Researcher: The target is the protease inhibitor Inh from Paraburkholderia tuberum, or possibly one domain of it: MLKPLCPALIIYLIATTCSATGITATPSSFNGKWTVTDVVGYSDVSGGIPEAKRLLGKVLSISTGQIEFAGDRCRPHGGFNVRTVNTAPKLKDYYGINLEDTGLPPKTLLLDSDNCAAVFRMDAHRVEFGWNGVIVRAVKP

The starting design is a 65-residue minibinder: STIYRFTQRPDGLFKHLKKLIVTRLPDGSLKAKAELKNSKPTVTVSKDKVIIEADGKKKTLKVKQ

The two are predicted to dock like this:
Amino acid sequence: MLKPLCPALIIYLIATTCSATGITATPSSFNGKWTVTDVVGYSDVSGGIPEAKRLLGKVLSISTGQIEFAGDRCRPHGGFNVRTVNTAPKLKDYYGINLEDTGLPPKTLLLDSDNCAAVFRMDAHRVEFGWNGVIVRAVKP
Amino acid sequence: STIYRFTQRPDGLFKHLKKLIVTRLPDGSLKAKAELKNSKPTVTVSKDKVIIEADGKKKTLKVKQ
Repeated sequence: MLKPLCPALIIYLIATTCSATGITATPSSFNGKWTVTDVVGYSDVSGGIPEAKRLLGKVLSISTGQIEFAGDRCRPHGGFNVRTVNTAPKLKDYYGINLEDTGLPPKTLLLDSDNCAAVFRMDAHRVEFGWNGVIVRAVKP
Repeated sequence: STIYRFTQRPDGLFKHLKKLIVTRLPDGSLKAKAELKNSKPTVTVSKDKVIIEADGKKKTLKVKQ
């Protein structure tokens, strides 16, 4: 069952231990294997439908200090960071797409790094990310 | 003319892709330029596609109207 309150305790200076979605805003909250289930958008230049078909069913693997997808293993040079972002401008900046078709909330967590793929949090069990201009949704059971 | 800039997040294209600029000209044709960190790509365009070749690899990208 969802627990919407952080320990009410409370410590006014420890501001980042809880998010509005019940998901901890730390890189480890993204750890796991996420299976691509849907295509949610295309950048103006993309691999198109052929690439989208290749991505369906593939697994995004996130672990401490590593992200792997489609045979590409990436280790972030300065580690991962997680931030709450305004989703619409971030999607426009990264992929040139509009929020409305993605199902992402207006504000969400973004797993990011200097040199590895960025991952947007949709909810407890779903993330979205871009690959070759194809934006996909992936699910962790 | 529509300009598409792919300057920051080339996830999955080429690791070293720094910039991809694609322009649709008034006559409907495409013009494209790509920059990589460590090599000079060969860029070929057709009506709705951009082909980028570098380091023995080839990526074919579709361009929206």

Where do they meet?

Modeller: All structures here are computed, and every verdict on binding rests on a predicted score for the interface, not on a measurement. The binder's fifth strand and tail lie along the target's Y42 to S46 stretch, where binder Y4 and V22 also make contact. A binder loop carrying R9, D11 and K15 reaches target Y94, D112, C116, W131 and D72.

Researcher: What does R9V do in that binder loop?

Modeller: It is inferior to the start by the score. R9 lies against target Y94, forms a salt bridge with D112 and hydrogen-bonds to the C116 backbone. Valine is short and nonpolar, so it can supply neither polar link. The variant has no reliable pose, which leaves its contacts unknown.

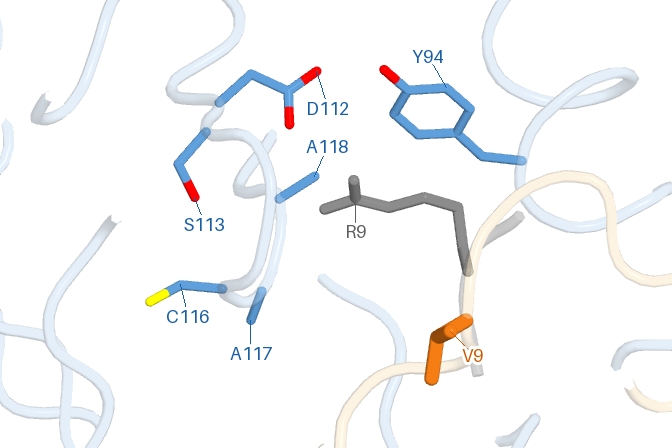
R9V near target Y94, D112 and C116, with the old side chain gray, the new one orange and the target's residues blue. Here and below, any dashes link polar atoms that lie close in one sampled model; the description keeps to bonds found in a majority of the models.

Researcher: And the slightly larger side chain of R9I?

Modeller: Predicted affinity is lower than for the start, and the binder's placement is uncertain. Isoleucine offers more surface for target Y94 than valine, but that apparently cannot replace arginine's charge and hydrogen bonding.

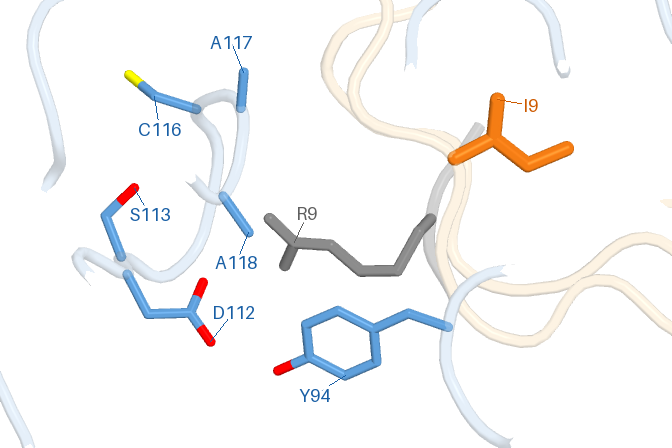
R9I beside target Y94, D112 and C116.

Researcher: What about K64Y, in the binder's tail?

Modeller: That edit is predicted to be damaging. K64 rests on target Y42 and D44, hydrogen-bonds to the Y42 backbone and pairs its own backbone with that of D44. The tyrosine variant yields no trustworthy complex. A flexible, positive side chain probably suits this spot beside an aspartate better than a rigid ring.

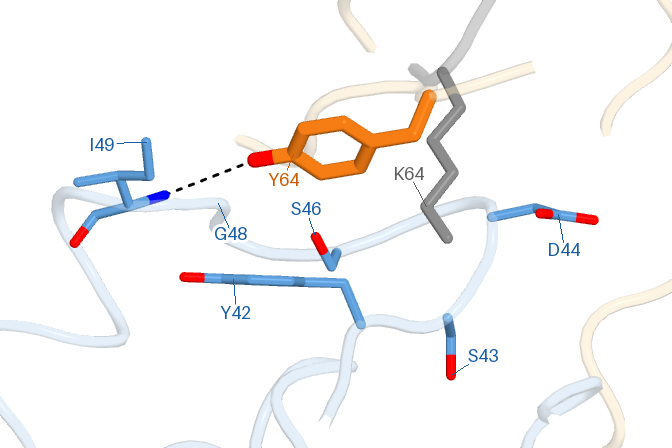
K64Y with target Y42, S43 and D44.

Researcher: How does reversing a loop charge with D11K fare?

Modeller: The score ranks it inferior. Binder D11 sits against target W131, while the lysine version cannot be placed with confidence. Added length or a positive charge close to binder R9 might disturb the loop, but this edit cannot separate the two.

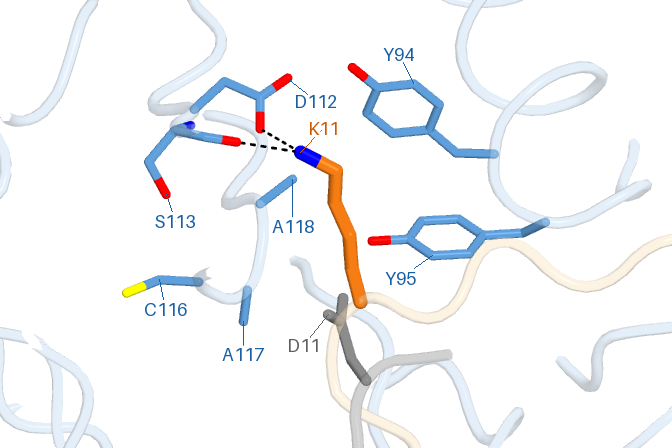
D11K near target Y95, D112, C116 and A117.

Researcher: The next step is L61R, on the fifth strand.

Modeller: Predicted affinity is far lower. L61 packs against target V45 and S46, and with arginine no dependable binding mode emerges. A charged group is plausibly a poor neighbour for the nonpolar V45.

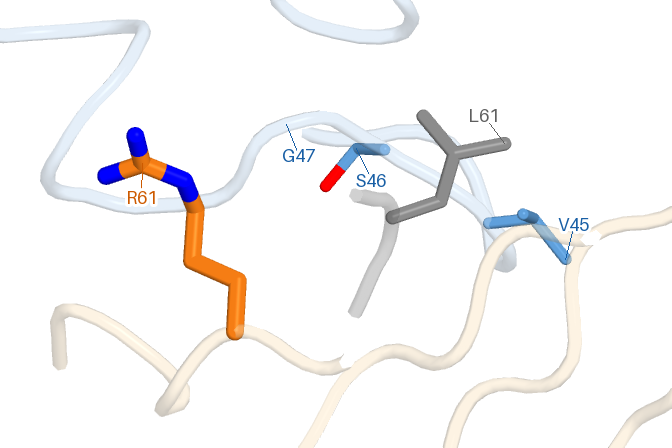
L61R laid onto the earlier design's pose, beside target V45, S46 and G47.

Researcher: What if it stays nonpolar, with L61I?

Modeller: This is far inferior by the score too, again without a credible pose. So charge is not the whole story. Isoleucine has the same atoms as leucine but branches nearer the backbone, which suggests that shape matters against target V45.

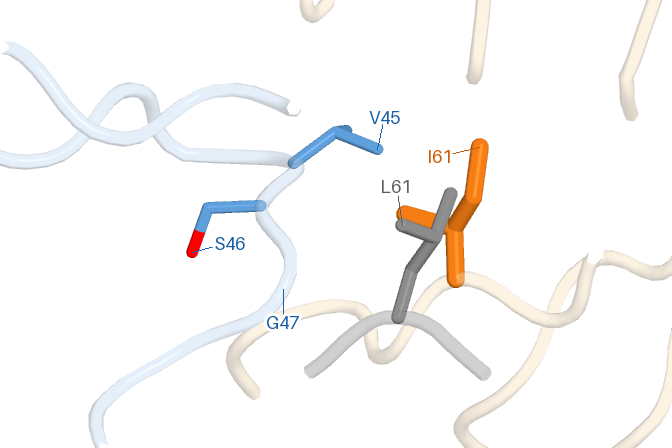
L61I next to target V45, S46 and G47.

Researcher: Back in the loop, what comes of R9N?

Modeller: It is predicted to be damaging, and the pose is unresolved. Asparagine can donate hydrogen bonds, but it is short and neutral. All three replacements give up arginine's reach and its charge pairing with target D112, a likely shared cause.

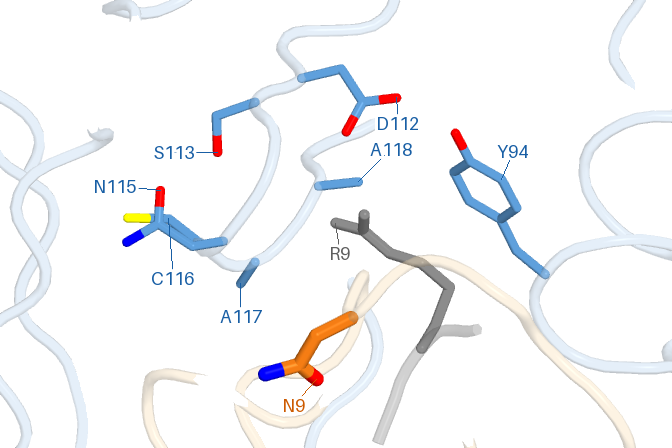
R9N near target Y94, D112, N115 and C116.

Researcher: And D11S?

Modeller: The edit is predicted to be tolerated, scoring about level with the start. Serine keeps the contact with target W131, although binder K15 loses its salt bridge to target D72. A small polar residue seems sufficient in this setting. With no gain, D11 stays.

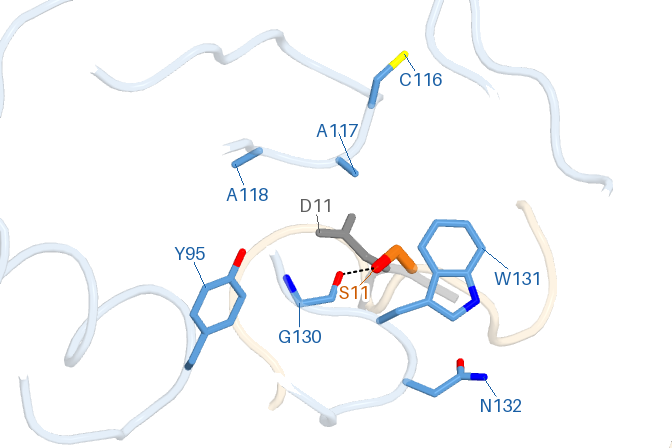
D11S among target A117, G130, W131 and N132.

Researcher: How does L61V compare?

Modeller: Predicted affinity falls far below that of the start, with no convincing pose. Valine branches early like isoleucine and is shorter than leucine, so it may not reach target V45 and S46 in the same way.

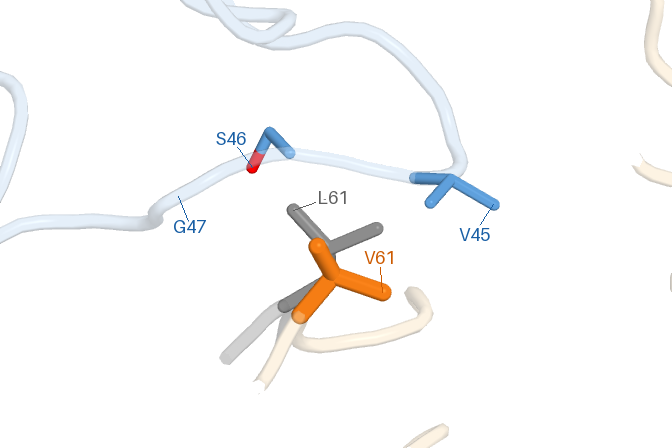
L61V alongside target V45, S46 and G47.

Researcher: What happens when the loop gains a side chain through G12E?

Modeller: The score is essentially unchanged. G12 only grazes target W131 and N132, whereas glutamate settles against W131. That added contact brings no predicted benefit, so the working design remains the starting sequence.

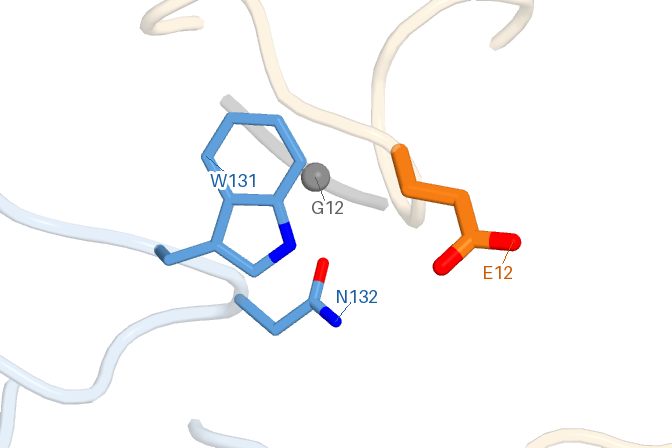
G12E by target W131 and N132.

Researcher: What about K62Y, on the fifth strand?

Modeller: It is far superior by the score and becomes the working design. K62 holds target S46 through a hydrogen bond between backbones. Tyrosine keeps that bond and also packs on target G47, G48 and P50, while binder L61 loses touch with S46. Glycines leave the backbone exposed and proline offers a nonpolar ring, so a flat aromatic side chain probably fits well there.

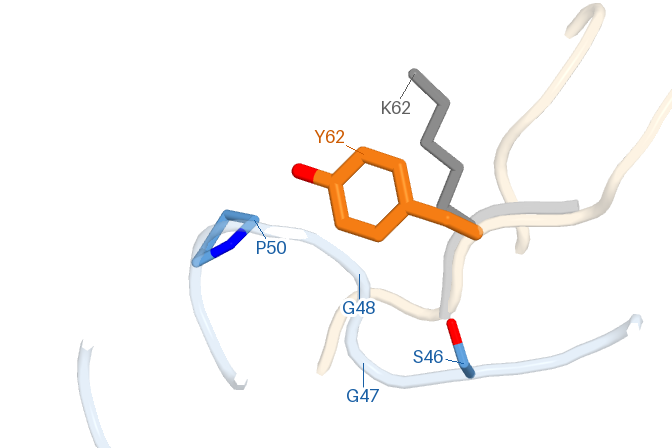
K62Y with target S46, G47, G48 and P50.

Researcher: What does D11S do with Y62 in place?

Modeller: Now predicted affinity is lower. In the working design, D11 both touches target W131 and hydrogen-bonds to the N132 backbone, and serine keeps only the W131 contact. Elsewhere, binder R9 leaves target Y95 and gains a bond to the S113 backbone, and binder Y4 meets target V45. The lost N132 bond may explain why an edit that was neutral earlier now carries a cost.

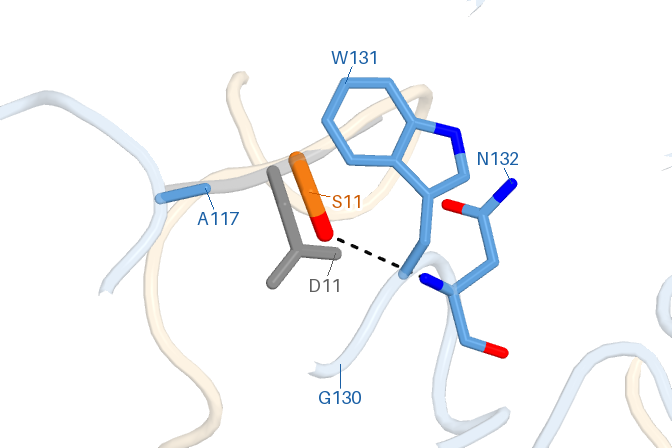
D11S near target A117, W131 and N132.

Researcher: And removing the tyrosine's hydroxyl with Y62F?

Modeller: That is predicted to be tolerated, with little change either way. Phenylalanine keeps the backbone bond to target S46 and covers G47, G48 and P50 as before, which points to the ring as the useful part. The working design retains Y62.

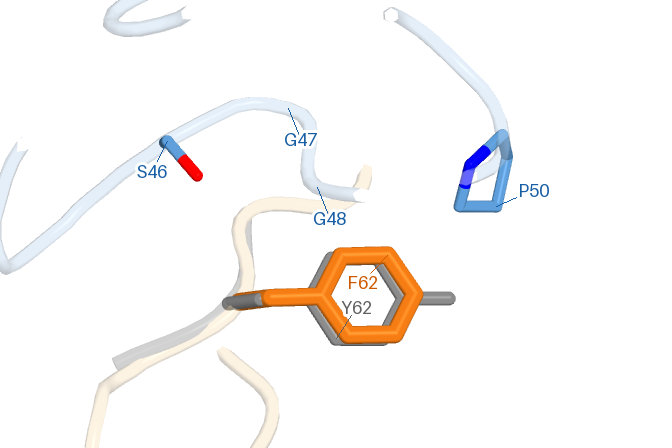
Y62F against target S46, G47, G48 and P50.

Researcher: Earlier along that strand, how does K59F fare?

Modeller: It is predicted to be advantageous and joins K62Y in the working design. Neither lysine nor phenylalanine at 59 has a persistent contact with the target, though binder F14 newly packs on target G133. The effect may be indirect, through the binder's own fold, but the contacts do not establish a cause.

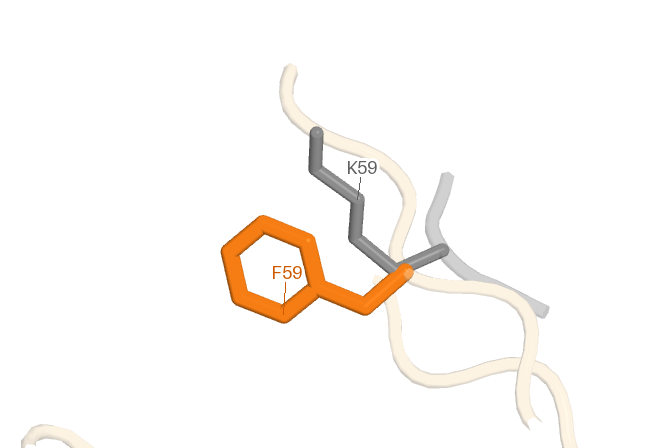
K59F, with no target residue close enough to be drawn.

Researcher: What does a ring do two residues along, with L61F?

Modeller: The result is inferior to the working design by the score. Here L61 touches both target V45 and S46, but phenylalanine touches only V45. Together with the arginine, isoleucine and valine results, this suggests a space that fits leucine's particular shape.

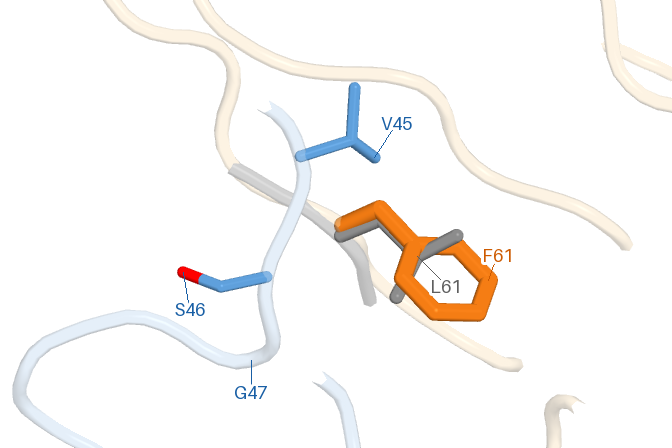
L61F beside target V45, S46 and G47.

Researcher: And F6L, in a binder loop?

Modeller: Predicted affinity stays about the same. Neither side chain engages the target consistently, and a gained contact between binder V63 and target V45 makes no evident difference. The working design keeps F6.

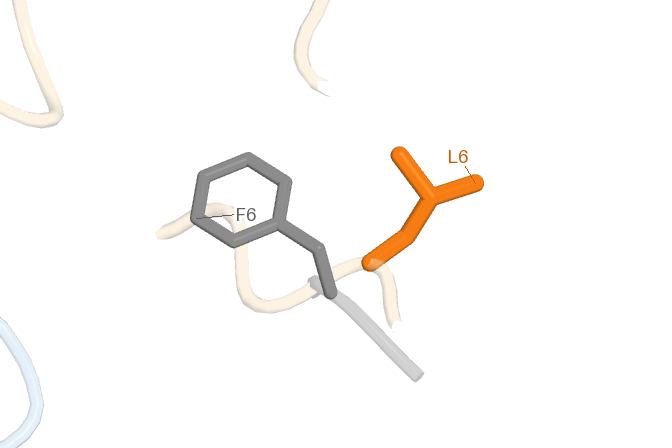
F6L, with no target residue near enough to be shown.

Researcher: Which design comes out best overall?

Modeller: The one carrying K59F/K62Y, which is far superior to the start by the score and has a confidently predicted interface: STIYRFTQRPDGLFKHLKKLIVTRLPDGSLKAKAELKNSKPTVTVSKDKVIIEADGKKFTLYVKQ

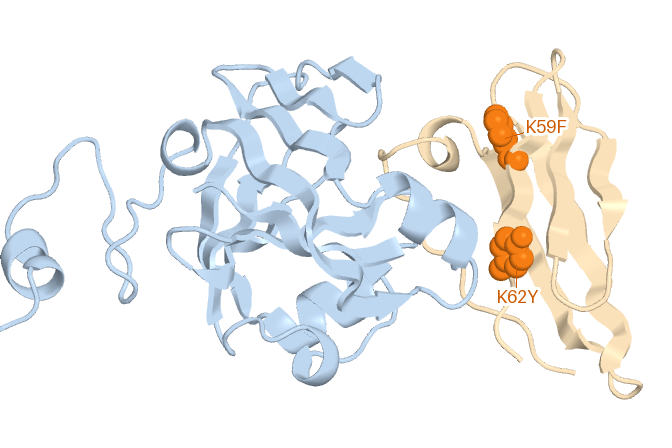
The whole final complex, with the target pale blue, the binder pale orange and the side chains changed from the start, K59F/K62Y, as orange spheres.

Researcher: So what does this target want from a binder?

Modeller: Along the target's Y42 to P50 stretch, the predictions favor backbone pairing from binder positions 62 and 64, backed by well-matched side chains. They favor leucine at 61 against V45 and S46, and a ring at 62, tyrosine or phenylalanine, over G47, G48 and P50. At 64 they favor lysine, which in the final model also forms a salt bridge with target D44.

In the binder loop, they favor arginine at 9, although the final model keeps its packing on target Y94 without the original D112 salt bridge. They also favor aspartate at 11, against target A117 and W131 and bonded to the N132 backbone. Binder P10, L13 and F14 add contacts with target N115, C116, N132 and G133, and K15 pairs with D72, but these positions are untested. Phenylalanine at 59 is favored without any steady contact of its own.

The predictions argue against shorter, neutral residues at 9, tyrosine at 64, lysine at 11 and, once Y62 is present, serine at 11. Above all, they disfavor replacing L61, even with its close relatives isoleucine and valine.